# Fitting a minibinder to a hydrophobic patch with a charged rim

This site offers a patch of leucine, valine and methionine bordered by lysines and glutamates. A binder has to cover the greasy center without stranding the polar groups around it. The target is a DNA-binding protein from Alphaproteobacteria, possibly a single domain of it, and the binder is an 88-residue miniprotein.

Target sequence: MLSKPFMTTQEIAELLKVREPTVRSWIHHQELRAIRLGREFRVAVKDLEAFVNEHATRAPSSGRETKDG

Starting binder: PSSLEEVLELLEELAEAVEEGKPKSVFEKYIKRLFRVAKKSPYSKILEIRLRIIEYAINQDADNDEIADLLRNLIRSVREMIEKEKAQ

The predicted pose of the binder on its target:
Amino acid sequence: MLSKPFMTTQEIAELLKVREPTVRSWIHHQELRAIRLGREFRVAVKDLEAFVNEHATRAPSSGRETKDG
Amino acid sequence: PSSLEEVLELLEELAEAVEEGKPKSVFEKYIKRLFRVAKKSPYSKILEIRLRIIEYAINQDADNDEIADLLRNLIRSVREMIEKEKAQ
């Protein structure tokens, strides 16, 4: 089902006011889900929203340091 | 009424408009008002980002169910922000 809109890394960078390499880093580290189309990435809007929601609520740095874990 | 309470009210009205199948221009009007009110909030940075995601979905003609889900998630987040301010 491809009824959902997809965004490019450049669109995401502009939307989030970050540099495009930062968006690519998130995809490379599998923090932001993306579909790879050749040399390009496409990110579903829903996946971007989930990423932003997770970083807004508990993410001083998603999963890097847990006190007991 | 706090800026977060105004944001919540506008989000709920937008969600109703989406569920009623109102034209896209109505959604755009609500989005404009939401950006204006969100700028007054101490949470303006995250609110603007999340509003831009919803605006993008509207501009790309996402299904109303998708737009409503995005709104529901943001509504939940704004309610949590309001509760945090009350609990200080």

All structures here are computer models, and every effect on binding is predicted from them rather than measured. Each round mutates the reference, meaning the best design so far, which meets the target mainly through helices 3 and 4.

## Round 1: A62R and E66D

Binder loop residue A62 rests on target P5, and E66 in helix 4 lies against target K4. Predicted affinity falls sharply. The variant has no reliable binding pose, so its contacts cannot show which mutation is responsible.

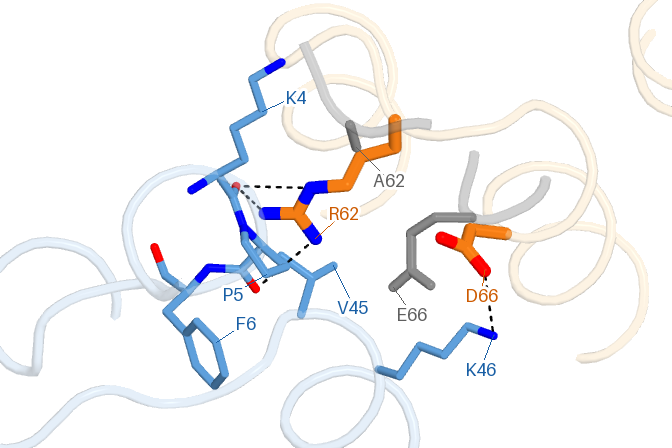
E66D and A62R near target K4, P5 and K46, with old side chains gray, new ones orange and target residues blue. Throughout, dashed lines are the polar contacts of just the one model drawn; the discussion ignores those that don't recur across predictions.

## Round 2: I49V and R52M

In helix 3, I49 touches target L16 and V52, while R52 leans on target L15 near the like-charged K17. The pair ranks far lower. No dependable pose emerges, though a smaller valine may leave the hydrophobic patch underfilled.

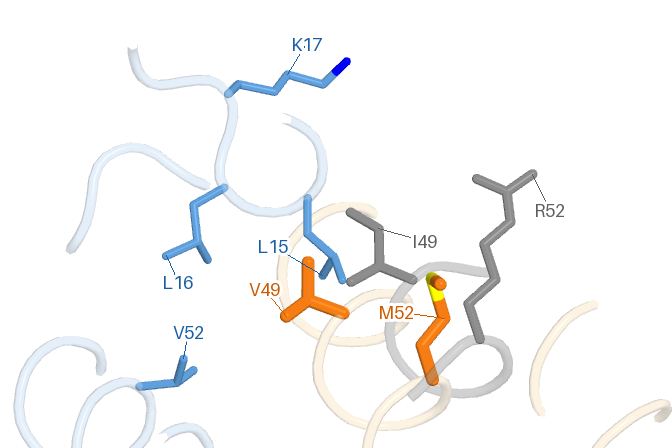
I49V and R52M beside target L15, L16, K17 and V52.

## Round 3: R52M and E66S

R52 starts against target L15, and E66 against target K4. Replacing both is computed to be strongly unfavorable. Methionine keeps the L15 contact, but serine only grazes target S3 and K4. Any relief from charge repulsion near K17 is apparently outweighed.

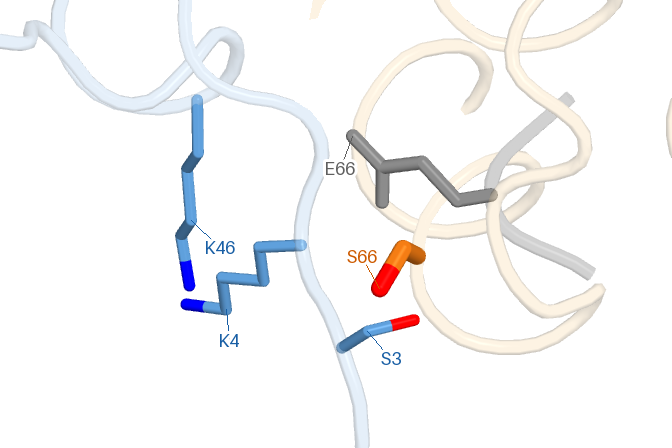
E66S near target S3, K4 and K46.

## Round 4: R52K and A57L

R52 contacts target L15, while A57, also in helix 3, hardly reaches target P5 and V45. Predicted affinity falls. Lysine keeps arginine's contacts and leucine gains V45, but binder Y56 loses target E11 and binder A62 loses P5. The added bulk may be displacing its neighbors.

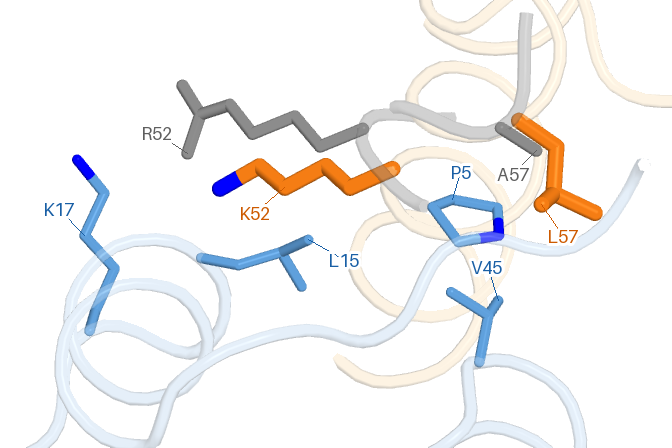
R52K and A57L with target P5, L15, K17 and V45.

## Round 5: I49Q and Q60N

I49 covers target L16 and V52, and Q60, late in helix 3, meets target P5. This variant ranks far below the reference. Q49 touches L16 and hydrogen-bonds to its backbone but gives up V52, while N60 scarcely reaches P5. Binder I53 also loses target L15. The new bond probably cannot repay the lost packing.

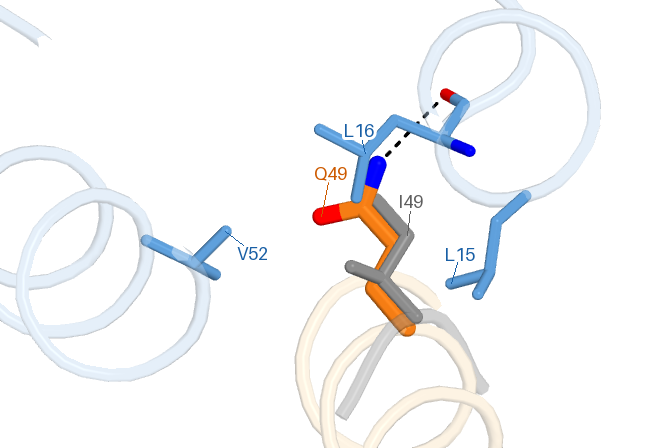
I49Q among target L15, L16 and V52.

## Round 6: Y56F and E66W

Y56 in helix 3 lies on target M7, E11 and V45, hydrogen-bonding to E11 and the F6 backbone, while E66 touches target K4. Predicted affinity drops steeply. Phenylalanine keeps the packing without the hydrogen bonds, and tryptophan spreads over target K4, P5, V45 and K46. The missing hydroxyl, the bulky indole or both could be responsible.

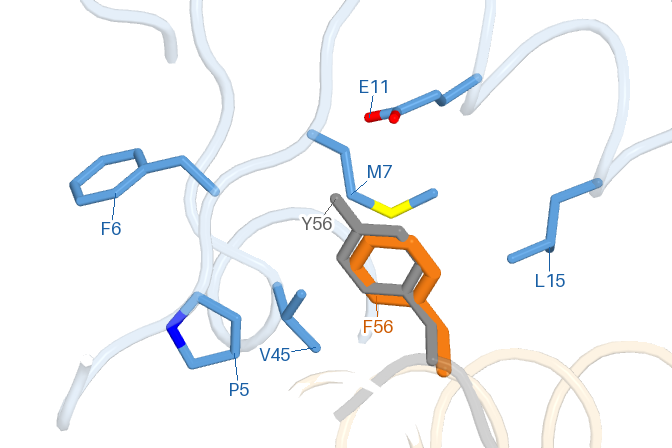
Y56F beside target F6, M7, E11 and V45.

## Round 7: D65E and E66M

In helix 4, D65 has no lasting target contact, and E66 touches target K4. Predicted affinity rises, and both mutations enter the reference. E65 still has no steady partner, whereas M66 reaches target K4, P5 and K46. Methionine is the likelier contributor, since its flexible chain suits proline and the hydrocarbon stems of lysines.

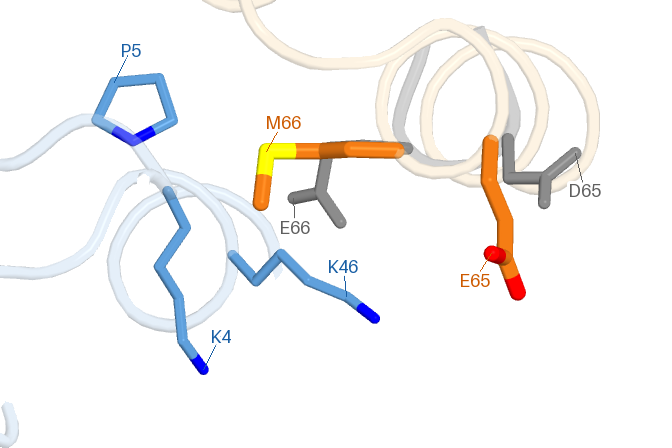
E66M and D65E near target K4, P5 and K46.

## Round 8: D69L and L70F

Further along helix 4, D69 forms a salt bridge with target K46, and L70 sits on target V45 and E49. The change is computed to be favorable, so both mutations are kept. L69 only brushes K46, but F70 now covers it along with V45 and E49. Broader packing plausibly outweighs losing both the salt bridge and binder Y56's hydrogen bond to target E11.

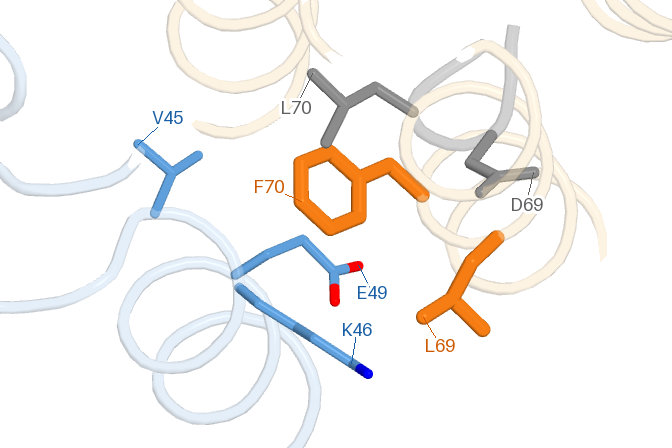
L70F and D69L with target V45, K46 and E49.

## Round 9: I53Y and A62S

I53, in the middle of helix 3, nestles against target L48, E49 and V52, while A62 now just skims target S3. The variant ranks much lower. It has no convincing pose, perhaps because tyrosine is too large for this central spot.

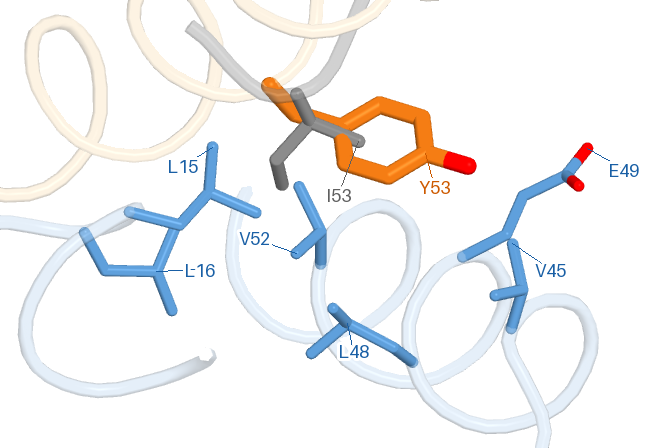
I53Y among target L15, L48, E49 and V52.

## Round 10: F70S and K84Y

F70 covers target V45, K46 and E49, and K84, late in helix 4, touches the target's terminal G69. Predicted affinity falls a long way. Serine hydrogen-bonds to E49 but loses the packing, and tyrosine grazes target R64. The binder shifts, and its R50 loses a salt bridge to E49. Removing the ring is the likely main cost.

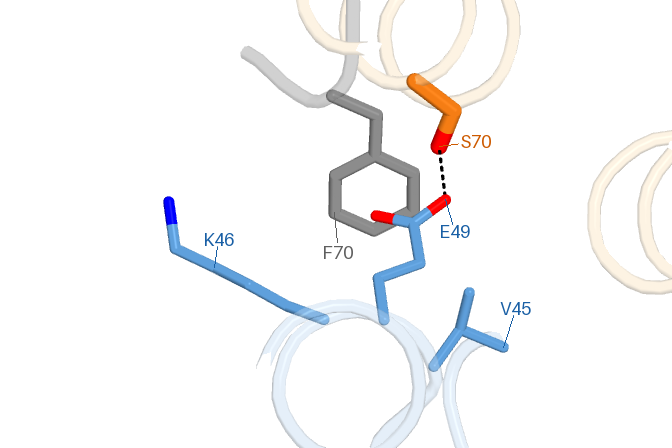
F70S beside target V45, K46 and E49.

## Round 11: I53G and A62L

I53 fills the space by target L48, E49 and V52, and A62 lies at the edge near target S3. The substitutions are computed to be very unfavorable. No trustworthy pose results. Glycine would be expected to leave a cavity and weaken the helix, although the loop mutation may contribute.

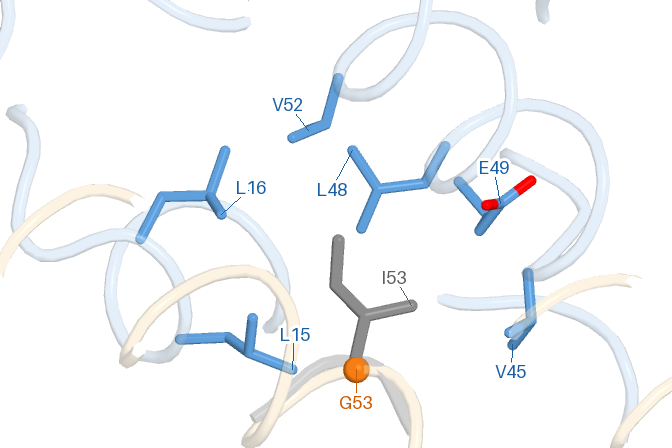
I53G laid onto the reference pose, near target L48, E49 and V52.

## Round 12: D61E and F70L

Loop residue D61 lightly contacts target S3, and F70 spans target V45, K46 and E49. This design ranks lower. E61 finds no steady partner, L70 misses K46, and binder R52 loses a hydrogen bond to the target L15 backbone. With L69 still present, the result suggests that phenylalanine matters to the gain in round 8.

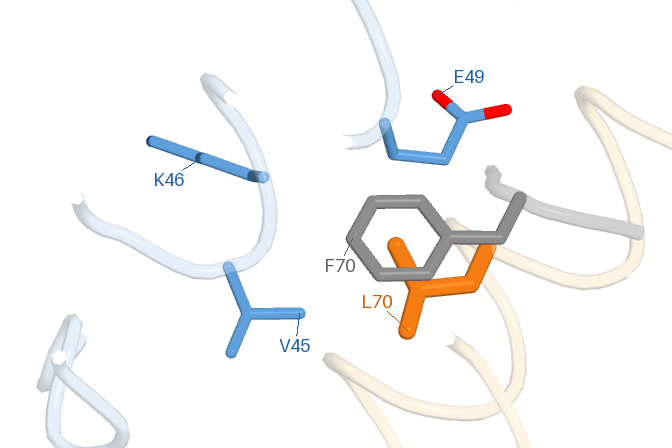
F70L with target V45, K46 and E49.

## Round 13: P42K and N73S

P42 sits in a loop without steady target contact. N73 in helix 4 hydrogen-bonds to target E49 and touches target N53. Predicted affinity falls markedly. K42 remains unengaged, serine bonds to both E49 and N53, and binder S77 gains a bond to N53. These contacts do not explain the loss.

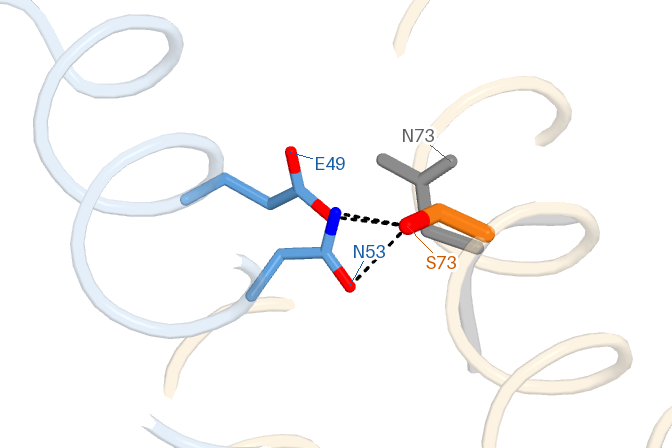
N73S near target E49 and N53.

## Round 14: N73Y and K84R

N73 engages target E49 and N53, while K84 meets target G69. The result ranks far lower. Tyrosine retains N53 but loses the E49 hydrogen bond, arginine skims target T57, and the binder moves. A large ring may fit poorly on this polar rim.

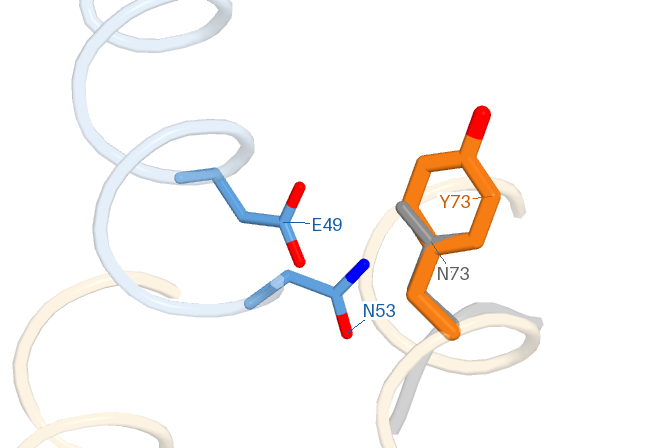
N73Y beside target E49 and N53.

## Round 15: I49M and R52L

I49 contacts target L16 and V52. R52 lies along target L15 and K17 and bonds to the L15 backbone. The pair is computed to be unfavorable. Methionine keeps isoleucine's partners, while leucine touches L15 and L16 but cannot make the hydrogen bond. That bond may help arginine earn its place despite the nearby positive charge.

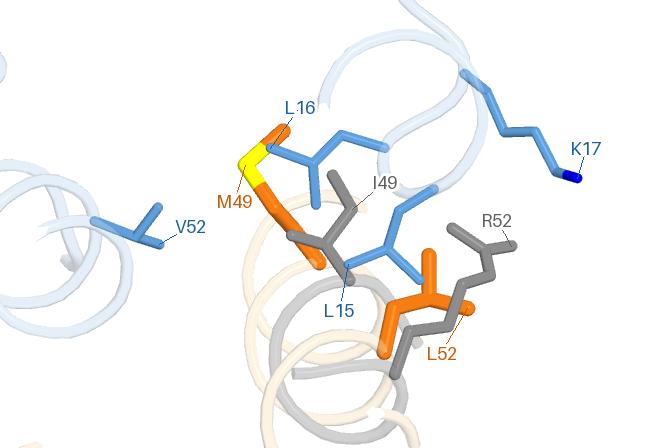
I49M and R52L with target L15, L16, K17 and V52.

## Round 16: Y56R and Q60A

In this reference, Y56 rests on target M7, L15 and V45, and Q60 grazes target S3 and K4. Predicted affinity plunges. With no reliable pose to inspect, a reasonable guess is that arginine's charge is poorly tolerated on this nonpolar surface.

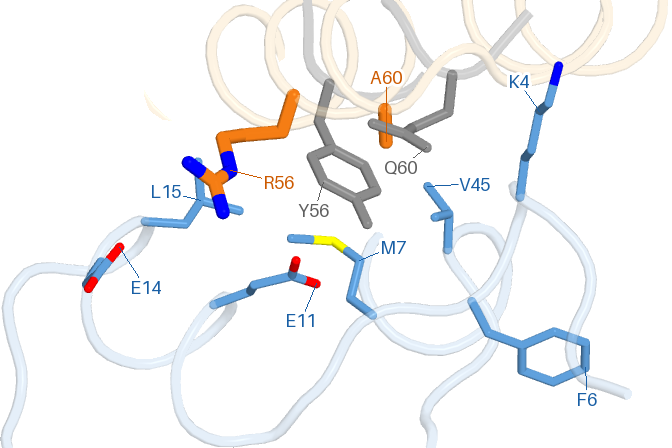
Y56R and Q60A near target K4, M7, L15 and V45.

## Round 17: R50K and Q60A

R50 in helix 3 makes a salt bridge to target E49, touches target V52 and N53, and hydrogen-bonds to N53. Q60 hardly reaches target S3 and K4. The variant ranks higher and becomes the reference.

Lysine loses the salt bridge but keeps V52 and the N53 bond, while alanine settles on target P5. Binder I53 regains target L15, and binder Y56 recovers its bonds to target F6 and E11. The smaller side chains may let helix 3 seat better. Since Q60A is tolerated here, Y56R looks like the main problem in round 16.

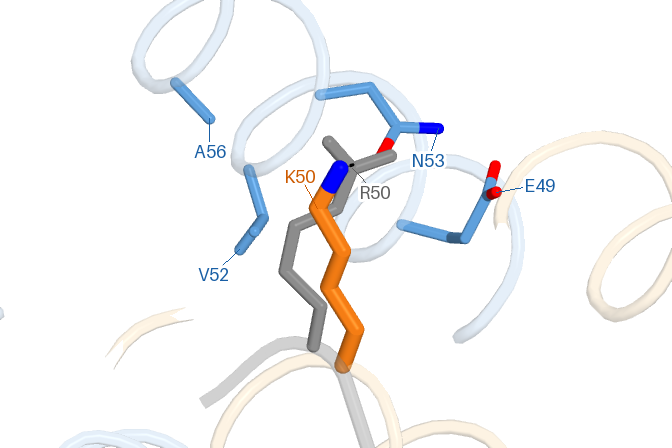
R50K beside target E49, V52, N53 and A56.

## Round 18: K50F and A60Q

K50 touches target V52 and bonds to target N53, and A60 sits on target P5. This change is computed to be highly unfavorable. The pose is uncertain, but phenylalanine cannot supply that hydrogen bond, and restoring glutamine may undo the fit at P5.

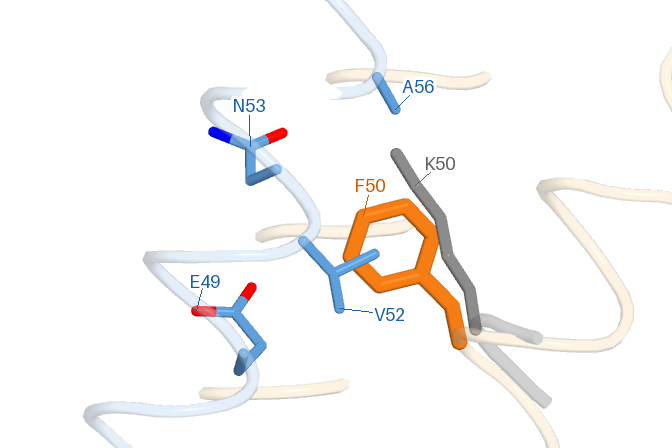
K50F near target E49, V52, N53 and A56.

## Round 19: I53F and A60I

I53 contacts target L15, L48, E49 and V52, while A60 meets target P5. Predicted affinity falls heavily, and no credible pose is found. Both mutations add bulk, so crowding is a plausible cause.

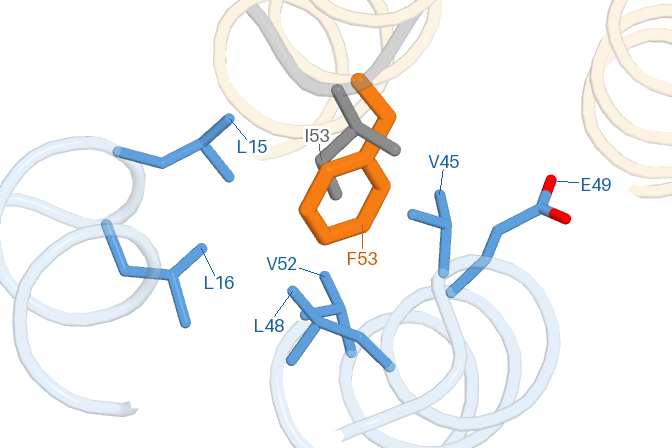
I53F among target L15, L48, E49 and V52.

## The best design

The round 17 design is best overall and ranks far above the start in predicted affinity. It carries R50K, Q60A, D65E, E66M, D69L and L70F. Its interface is modelled with confidence, although M66 is no longer among the clear contacts.

Final binder: PSSLEEVLELLEELAEAVEEGKPKSVFEKYIKRLFRVAKKSPYSKILEIKLRIIEYAINADADNEMIALFLRNLIRSVREMIEKEKAQ

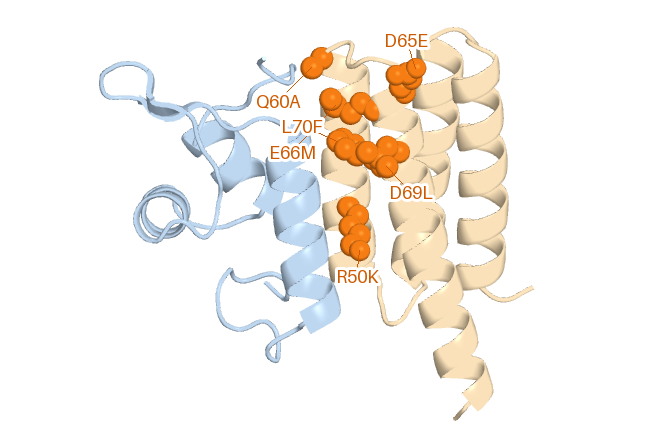
The final complex, with the target pale blue, the binder pale orange and side chains that differ from the start as orange spheres.

## What this target wants

Mutations come in pairs throughout, so single-position preferences are inferences. The predictions favor an aliphatic center on binder helix 3, with I49 on target V52 and I53 against target L15, L48 and V52. Every variant with glycine or an aromatic ring at binder position 53 ranks far lower. Rings are favored to the side, with binder F70 across target V45, K46 and E49, and binder Y56 on target M7, its hydroxyl within reach of F6 and E11.

At the rim, the predictions favor small binder residues, A60 and A62, against target P5. They also favor hydrogen bonds from binder K50 to target N53, binder R52 to the target L15 backbone, and binder N73 to target E49. Salt bridges appear negotiable, since two favorable rounds each give one up. The changes to avoid, by these predictions, are trading nonpolar packing for a hydrogen bond at binder positions 49 or 70, putting a charge at 56, and adding bulk at 53, 60, 62 or 73.